Interviewer: The target is the N-terminal SAM-like domain of a phage integrase from Thomasclavelia cocleata: MVFKNILNEVYYEYMEYEGKQVRGYNTIVYYENTMKNYIENSIGRMKIRFIKYKQLQDYFNELEKNKSHTTAVNAKKVIFATL

The starting design is a 94-residue minibinder: MSARERLRRNKAALARLFAAALARIRDPDEREAFQLLLDIHRFKENPYDIRFSARLARSVALEVFASAGTPAAEFERRFRAILRRHEEALRDAQ

Folding the sequences together gives this model.
């Protein structure tokens, strides 16, 4: 089941059942903003079974090049929290 | 045995359980994806987070054991036993 899910679905499930209960308000806000702005329409659409080290590394490098180092760091935090 | 040693043993037991699941995955892409989940779990070396940090790896392992003819219930029983012992060790370490 998990390997058939896309990263977005795993994130929403995490936030619904655990993340919102254990994270502080400021963390929840930046997770949701980062998700909406950078992840949801990109790597978030990939199935978990296809997300390997290369896919993550390529994605974070693209964010650092095309957006900023801070954006790449924030996306990394959200994705590692989800996984 | 000290609480810290019990925490270490519980993590080792969990690692062995996940390694058994990894060994049963035939698809190279799925193996690499599962290895990523295991590596992320290990990087989250917060002893309080096993329930959260292992959530995806547990779900994949359940699917793998079920497909290999090993009852998913037996994996869950072993996983829950490790969790219970880990929670006990955490309480004793405080």
């Amino acid at each position: 089941m998990v390997f058939k899910n896309i990263l977005n679905e795993v994130y929403y499930e995490y936030m619904e059942y655990e993340g919102k209960q254990v994270r502080g308000y400021n963390t929840i806000v930046y997770y949701e903003n980062t998700m909406k702005n950078y992840i949801e329409n990109s790597i978030g659409r990939m199935k978990i079974r296809f997300i390997k080290y290369k896919q993550l590394q390529d994605y974070f490098n693209e964010l650092e090049k095309n957006k900023s180092h801070t954006t790449a760091v924030n996306a990394k935090k959200v994705i590692f929290a989800t996984l | 045995m000290s609480a810290r040693e019990r925490l270490r043993r519980n993590k080792a037991a969990l690692a062995r359980l996940f390694a058994a699941a990894l060994a049963r995955i035939r698809d190279p892409d799925e193996r690499e994806a599962f290895q990523l989940l295991l590596d992320i779990h290990r990087f989250k070396e917060n002893p309080y987070d096993i329930r959260f940090s292992a959530r995806l790896a547990r779900s994949v392992a359940l699917e793998v054991f079920a497909s290999a003819g090993t009852p998913a219930a037996e994996f869950e029983r072993r996983f829950r036993a490790i969790l219970r012992r880990h929670e006990e060790a955490l309480r004793d370490a405080q």

Where do they meet?

Designer: The binder's second and third helices cover a hydrophobic patch that includes the target's Phe3, Val10, Ile51, Phe80 and Leu83. At its edge, binder carboxylates pair with the target's Arg49 and Lys52. All structures and binding effects here are computed, not measured.

Interviewer: What does L36F do?

Designer: The modelled interaction gets weaker. The ring meets the same target residues as leucine: Ile51, Lys52, Tyr53 and Leu56. But the binder's Asp29 and Glu30 lose their salt bridges, so the extra bulk may disturb helix 2.

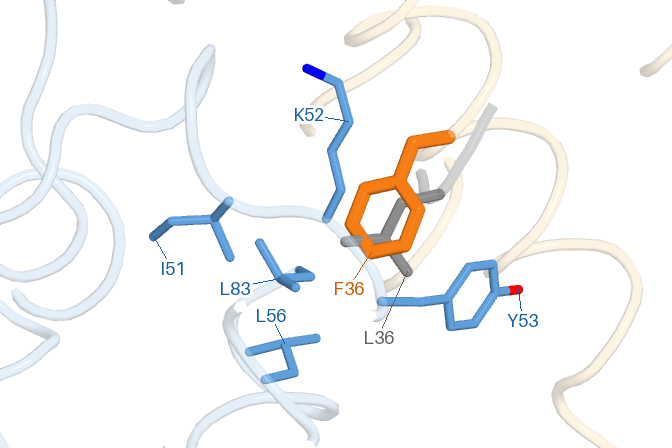
L36F beside the target's Ile51, Lys52, Tyr53 and Leu56, with the old side chain gray, the new one orange and target residues blue. Here and below, any dashes link polar atoms that lie close in one sampled model; the description keeps to bonds found in a majority of the models.

Interviewer: And L36W+L37Y+E63F?

Designer: The modelled interface deteriorates sharply, leaving no reliable placement. Aromatics replace both helix 2 leucines and a glutamate touching the target's Met1. Crowding is plausible, but no single mutation can be blamed.

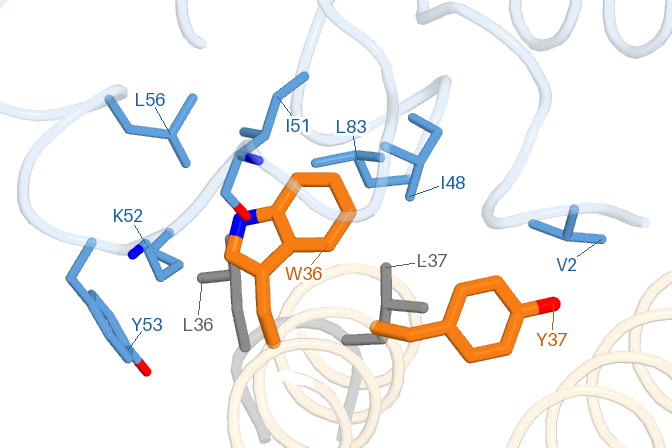
L36W and L37Y, overlaid on the earlier pose, near the target's Ile51, Tyr53 and Leu83.

Interviewer: How about D29E+L36V+L56D?

Designer: This variant is expected to be a much weaker binder, with no dependable pose. It lengthens the acid paired with the target's Lys52, shrinks Leu36, and puts charge where the binder's Leu56 met the target's Val10 and Leu83. Burying that charge could be costly.

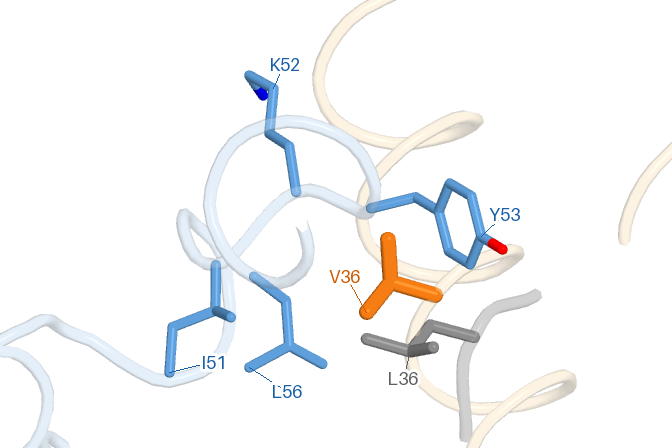
L36V with the target's Ile51, Lys52, Tyr53 and Leu56.

Interviewer: What about E30M+L37F+D39V?

Designer: It is expected to hurt badly, and the docking becomes uncertain. It removes the groups that formed a salt bridge to the target's Arg49 and a hydrogen bond to its Tyr53, while adding bulk by its Leu83. These effects cannot be separated.

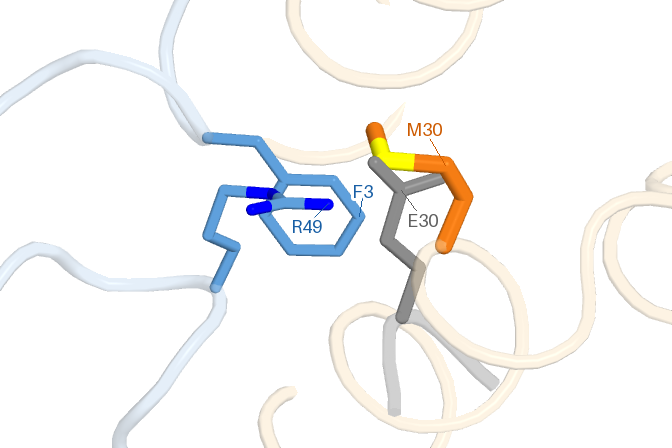
E30M, overlaid on the earlier pose, with the target's Phe3 and Arg49.

Interviewer: What happens with F34T?

Designer: The modelled interaction gets far weaker, with no clear pose. The binder's Phe34 only grazes the target's Phe3, so contacts explain little. Perhaps the ring supports the binder's own fold.

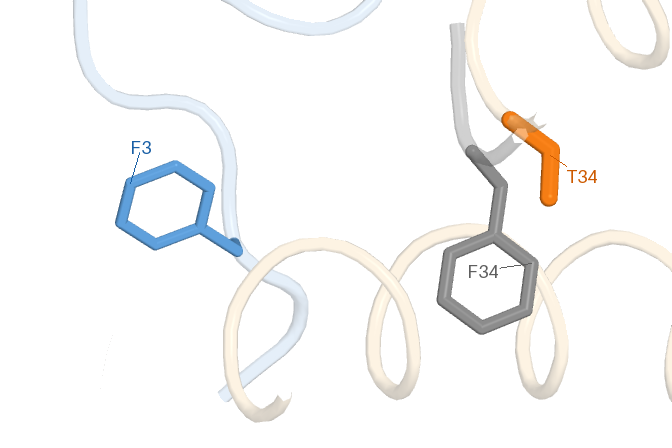
F34T near the target's Phe3.

Interviewer: And A33I?

Designer: The modelled interface deteriorates severely, and no convincing complex emerges. The binder's Ala33 lies against the target's Phe3 and Arg49, probably with too little room for a branched side chain.

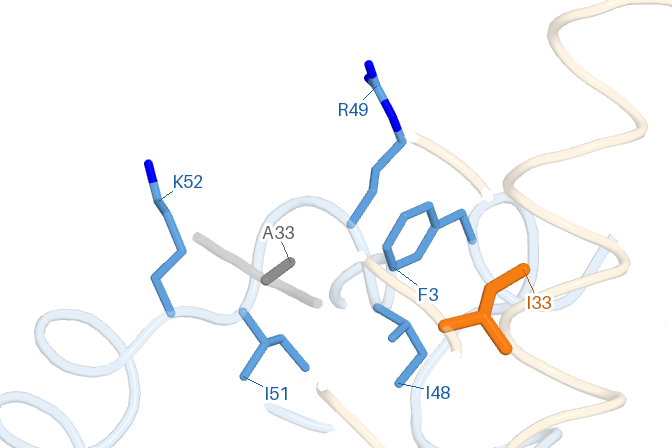
A33I, overlaid on the earlier pose, by the target's Phe3, Arg49 and Ile51.

Interviewer: How does R55K fare?

Designer: It is expected to hurt. Arginine on helix 3 rests against the target's Tyr14, whereas lysine finds no lasting contact. Both are positive, so the flat guanidinium group may be what suits the ring.

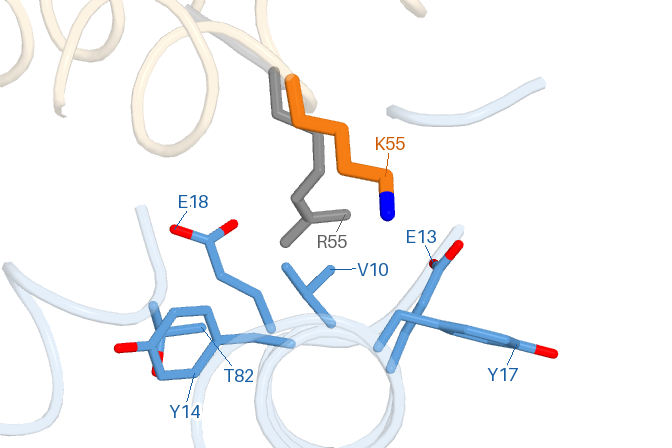
R55K near the target's Tyr14, Tyr17 and Glu18.

Interviewer: What about A20R+A33S+I40T?

Designer: The modelled interaction gets stronger, and this becomes the current lead. Ser33 stays against the target's Arg49 and adds hydrogen bonds to the backbone of Arg49 and Ile51. Thr40 keeps isoleucine's contacts with the target's Phe80 and Leu83, while Arg20 makes none. The pose shifts, bringing the binder's Phe52 onto the target's Val10 and Glu13 but costing Asp27 its salt bridge. Serine is a plausible contributor, though this variant cannot isolate it.

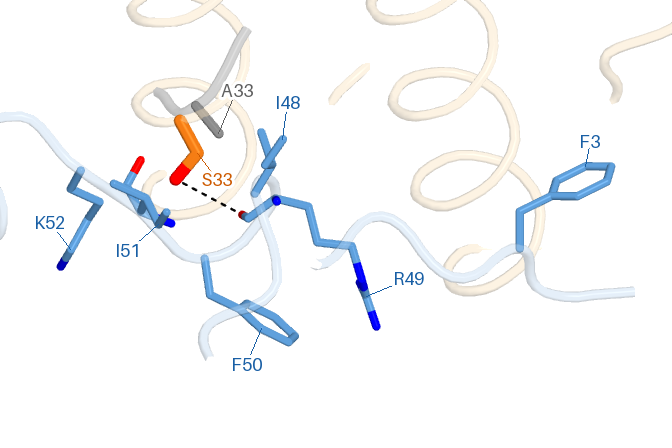
A33S with the target's Ile48, Arg49, Phe50 and Ile51.

Interviewer: What does R78E do?

Designer: The modelled interaction is essentially unchanged, so the current lead stays. Neither side chain at this helix 4 position engages the target. The binder's Leu37 picks up the target's Ile48, without evident benefit.

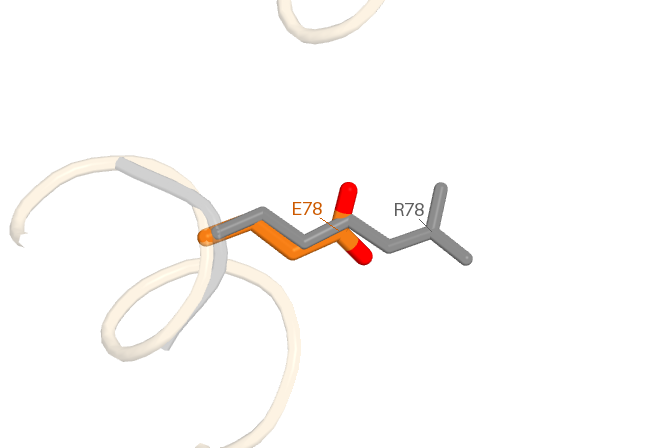
R78E, with no target residue close enough to draw.

Interviewer: And A23E?

Designer: It is expected to make little difference and is not kept. This helix 1 position is away from the target, so the new charge has no partner there.

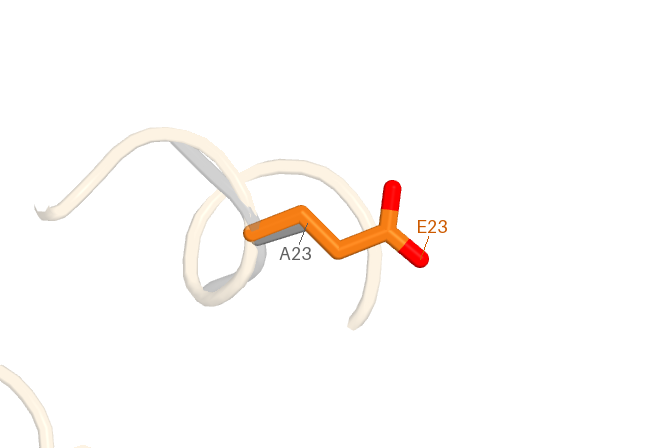
A23E, with no target residue nearby.

Interviewer: How about E30A?

Designer: The modelled interface holds about level, and the lead keeps glutamate. Alanine gives up the salt bridge to the target's Arg49 and only brushes it. That pair seems dispensable here, perhaps because water competes for it.

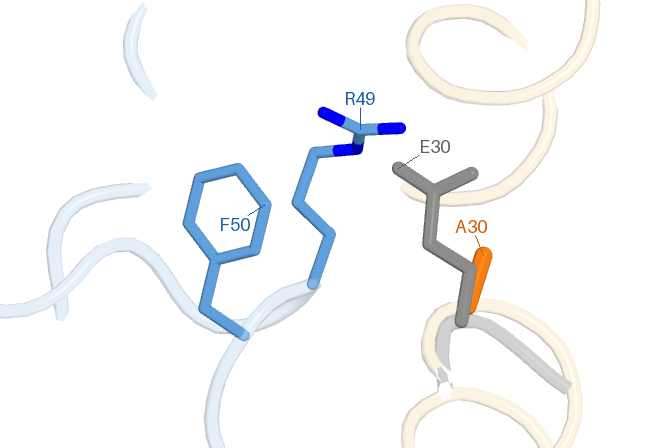
E30A beside the target's Arg49 and Phe50.

Interviewer: What comes of D29W+F52L+S59H?

Designer: A much weaker binder is expected, with no trustworthy pose. The variant removes the acid paired with the target's Lys52, the ring against its Val10 and Tyr14, and the hydroxyl bonded to its Asn5. Any of these could matter.

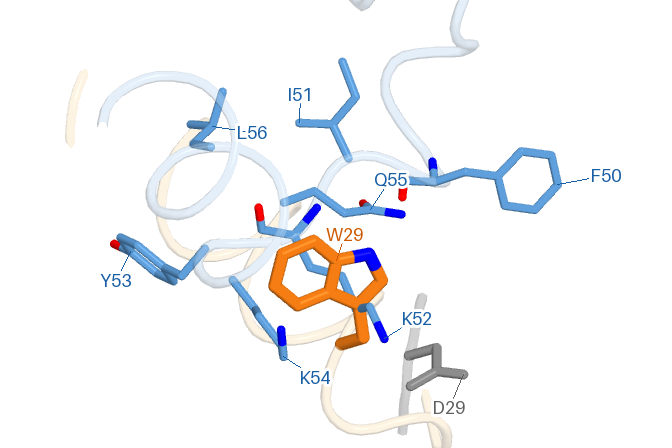
D29W, overlaid on the earlier pose, near the target's Phe50, Lys52 and Gln55.

Interviewer: And F43A?

Designer: The modelled interface improves greatly, making this the current lead. Neither residue at this helix 2 position steadily touches the target. Yet the binder's Ser33 adds a hydrogen bond to the target's Ile48 backbone, and Leu36 trades the target's Lys52 for Phe80 and Leu83, although Thr40 loses Phe80. Removing the ring may let the helix settle more snugly.

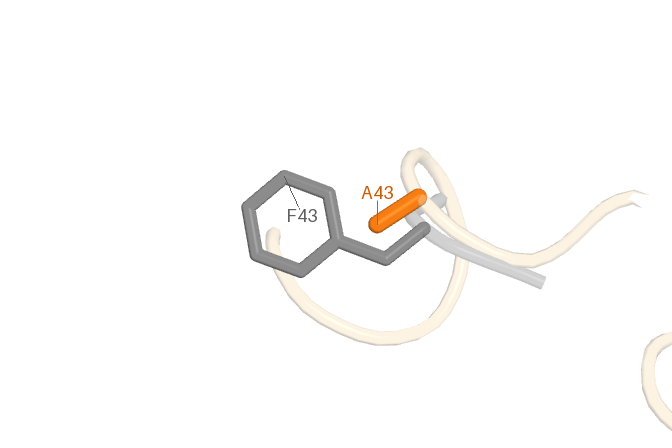
F43A, with no target residue within drawing range.

Interviewer: What about D49S+V60I+S67A?

Designer: The modelled interaction gets much weaker, and the pose moves. Asp49's hydrogen bond to the target's Tyr14 and salt bridge to its Arg23 disappear, as does Ser67's bond to its Arg49. Ile60 meets the target's Val2 and Phe3, where valine met Asn5, Ile48 and Arg49. Lost polar anchors and added bulk may both contribute.

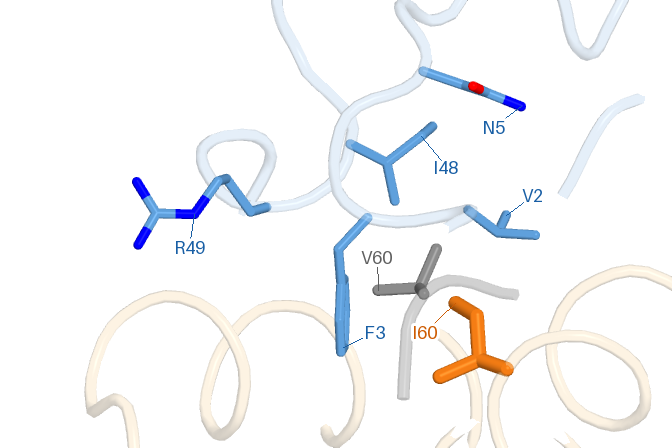
V60I among the target's Val2, Phe3, Asn5, Ile48 and Arg49.

Interviewer: What does S33A do?

Designer: It is expected to hurt greatly. Without the hydroxyl, the hydrogen bonds to the backbone of the target's Ile48, Arg49 and Ile51 vanish. The binder shifts, leaving alanine against the target's Lys47. This isolates serine's contribution in the current lead and suggests that it fixes the pose.

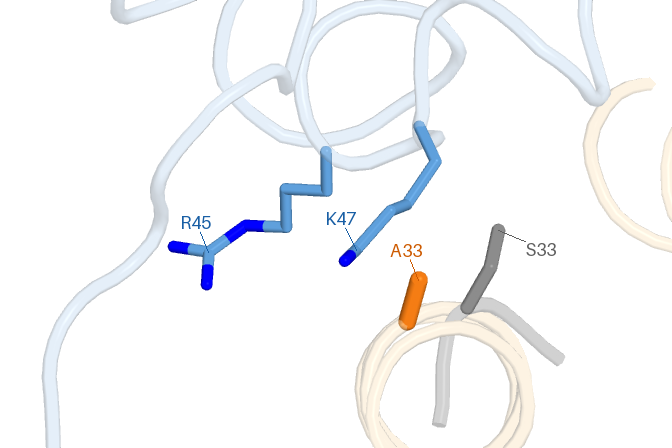
S33A near the target's Arg45 and Lys47, with the old binder overlaid on the new pose.

Interviewer: How does D29Q+L37F+V60F fare?

Designer: The modelled interface deteriorates markedly. Gln29 reduces the salt bridge with the target's Lys52 to a hydrogen bond. Phe37 keeps leucine's partners, but Phe60 leaves the target's Asn5 and Ile48 for Phe3. The binder's Ser59 and Glu63 lose hydrogen bonds to Asn5, possibly because the rings push the helices outward.

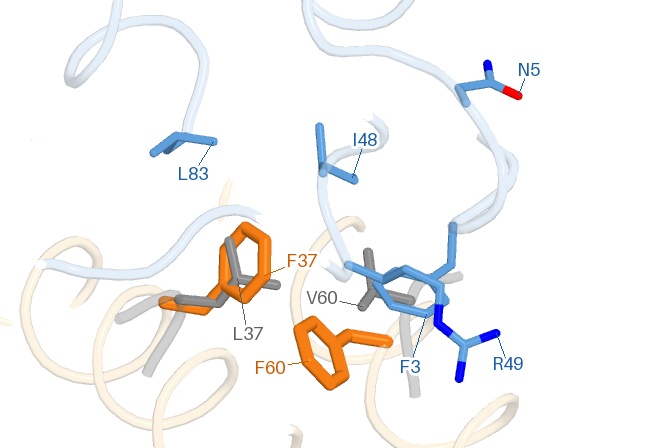
V60F and L37F with the target's Phe3, Asn5, Ile48 and Leu83.

Interviewer: And T40V+E63D+H86Y?

Designer: The modelled interaction stays about the same, so the lead stands. Val40 adds contact with the target's Phe80, while the binder's Leu36 loses Leu83. The shorter Asp63 still bonds to the target's Asn5 but drops the salt bridges to Lys47 and Arg49. Tyr86, like histidine, is outside the interface. Gains and losses may cancel.

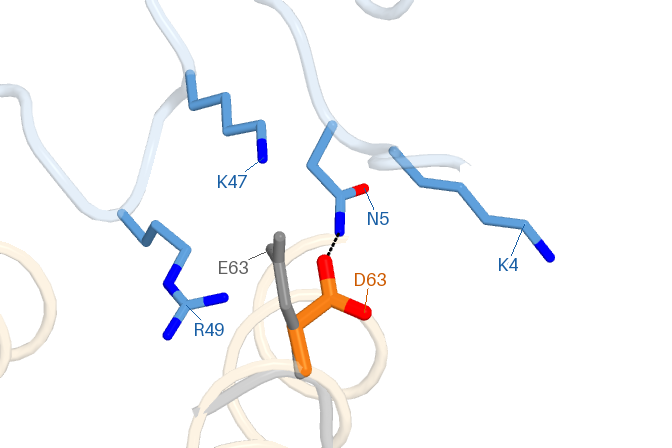
E63D with the target's Asn5, Lys47 and Arg49.

Interviewer: What about S33I+D49V+S59A?

Designer: This is expected to be a far weaker binder, and its placement is unreliable. Nonpolar side chains replace those bonded to the target's backbone around Arg49, to its Tyr14 and Arg23, and to its Asn5. The result fits the earlier single mutations at position 33, though the others may contribute.

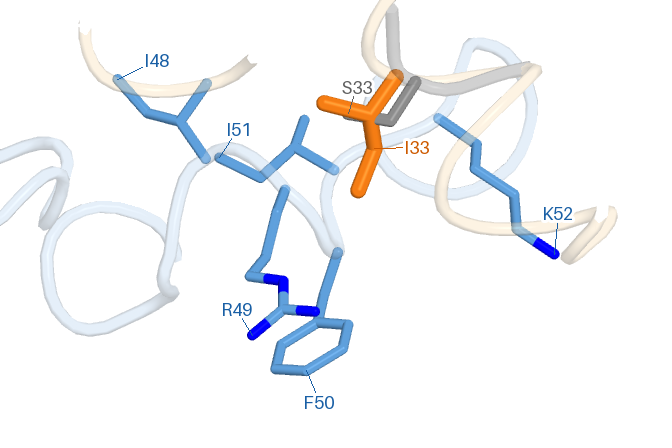
S33I, overlaid on the earlier pose, by the target's Ile48, Arg49 and Ile51.

Interviewer: And L56R?

Designer: The modelled interaction gets far weaker. Arginine on helix 3 keeps leucine's contacts with the target's Val10 and Ile48 but loses Leu83. The binder's Ser33 also loses its hydrogen bond to Ile48, and Asp49 its bond to Tyr14. As with the aspartate variant, charge seems ill suited to this hydrophobic spot.

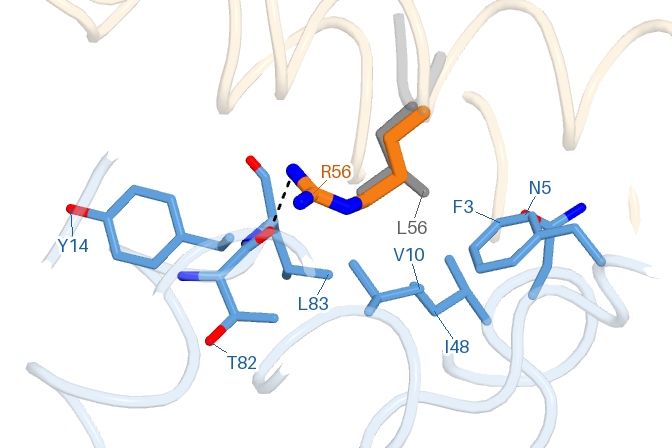
L56R among the target's Val10, Tyr14, Ile48 and Leu83.

Interviewer: Which design comes out best overall?

Designer: The one carrying A20R+A33S+I40T+F43A, which has a confidently modelled interface and is expected to be a much stronger binder than the start: MSARERLRRNKAALARLFARALARIRDPDERESFQLLLDTHRAKENPYDIRFSARLARSVALEVFASAGTPAAEFERRFRAILRRHEEALRDAQ

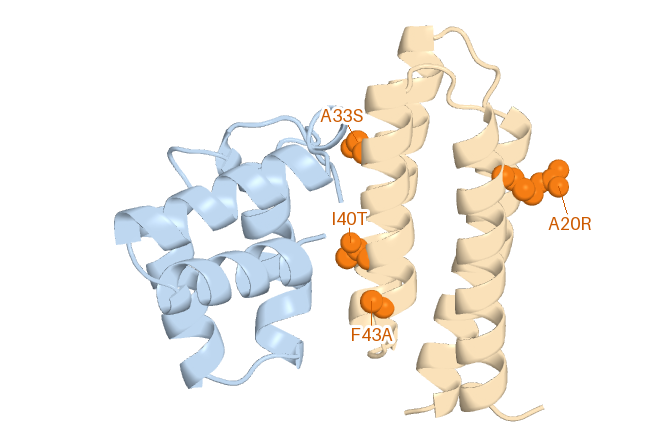
The final complex, with the target pale blue, the binder pale orange and side chains that differ from the start as orange spheres.

Interviewer: So what does this target want from a binder?

Designer: The predictions favor a small hydrogen-bonding residue, serine, at binder position 33, facing the target's backbone from Ile48 to Ile51. They favor leucines at binder positions 36 and 56 against the hydrophobic patch around the target's Leu83. Within the binder, they prefer alanine at 43, phenylalanine at 34 and arginine over lysine at 55.

Evidence from combined mutations less firmly supports keeping the binder's Leu37, Phe52 and Val60 for nonpolar contact, along with Asp29, Asp49 and Ser59 as partners for the target's Lys52, Arg23 and Asn5, respectively. The salt bridge from the binder's Glu30 looks optional, and its positions 23 and 78 tolerate glutamate. What the predictions favor avoiding is bulk or a missing hydroxyl at 33, aromatic rings at 36 and charge at 56.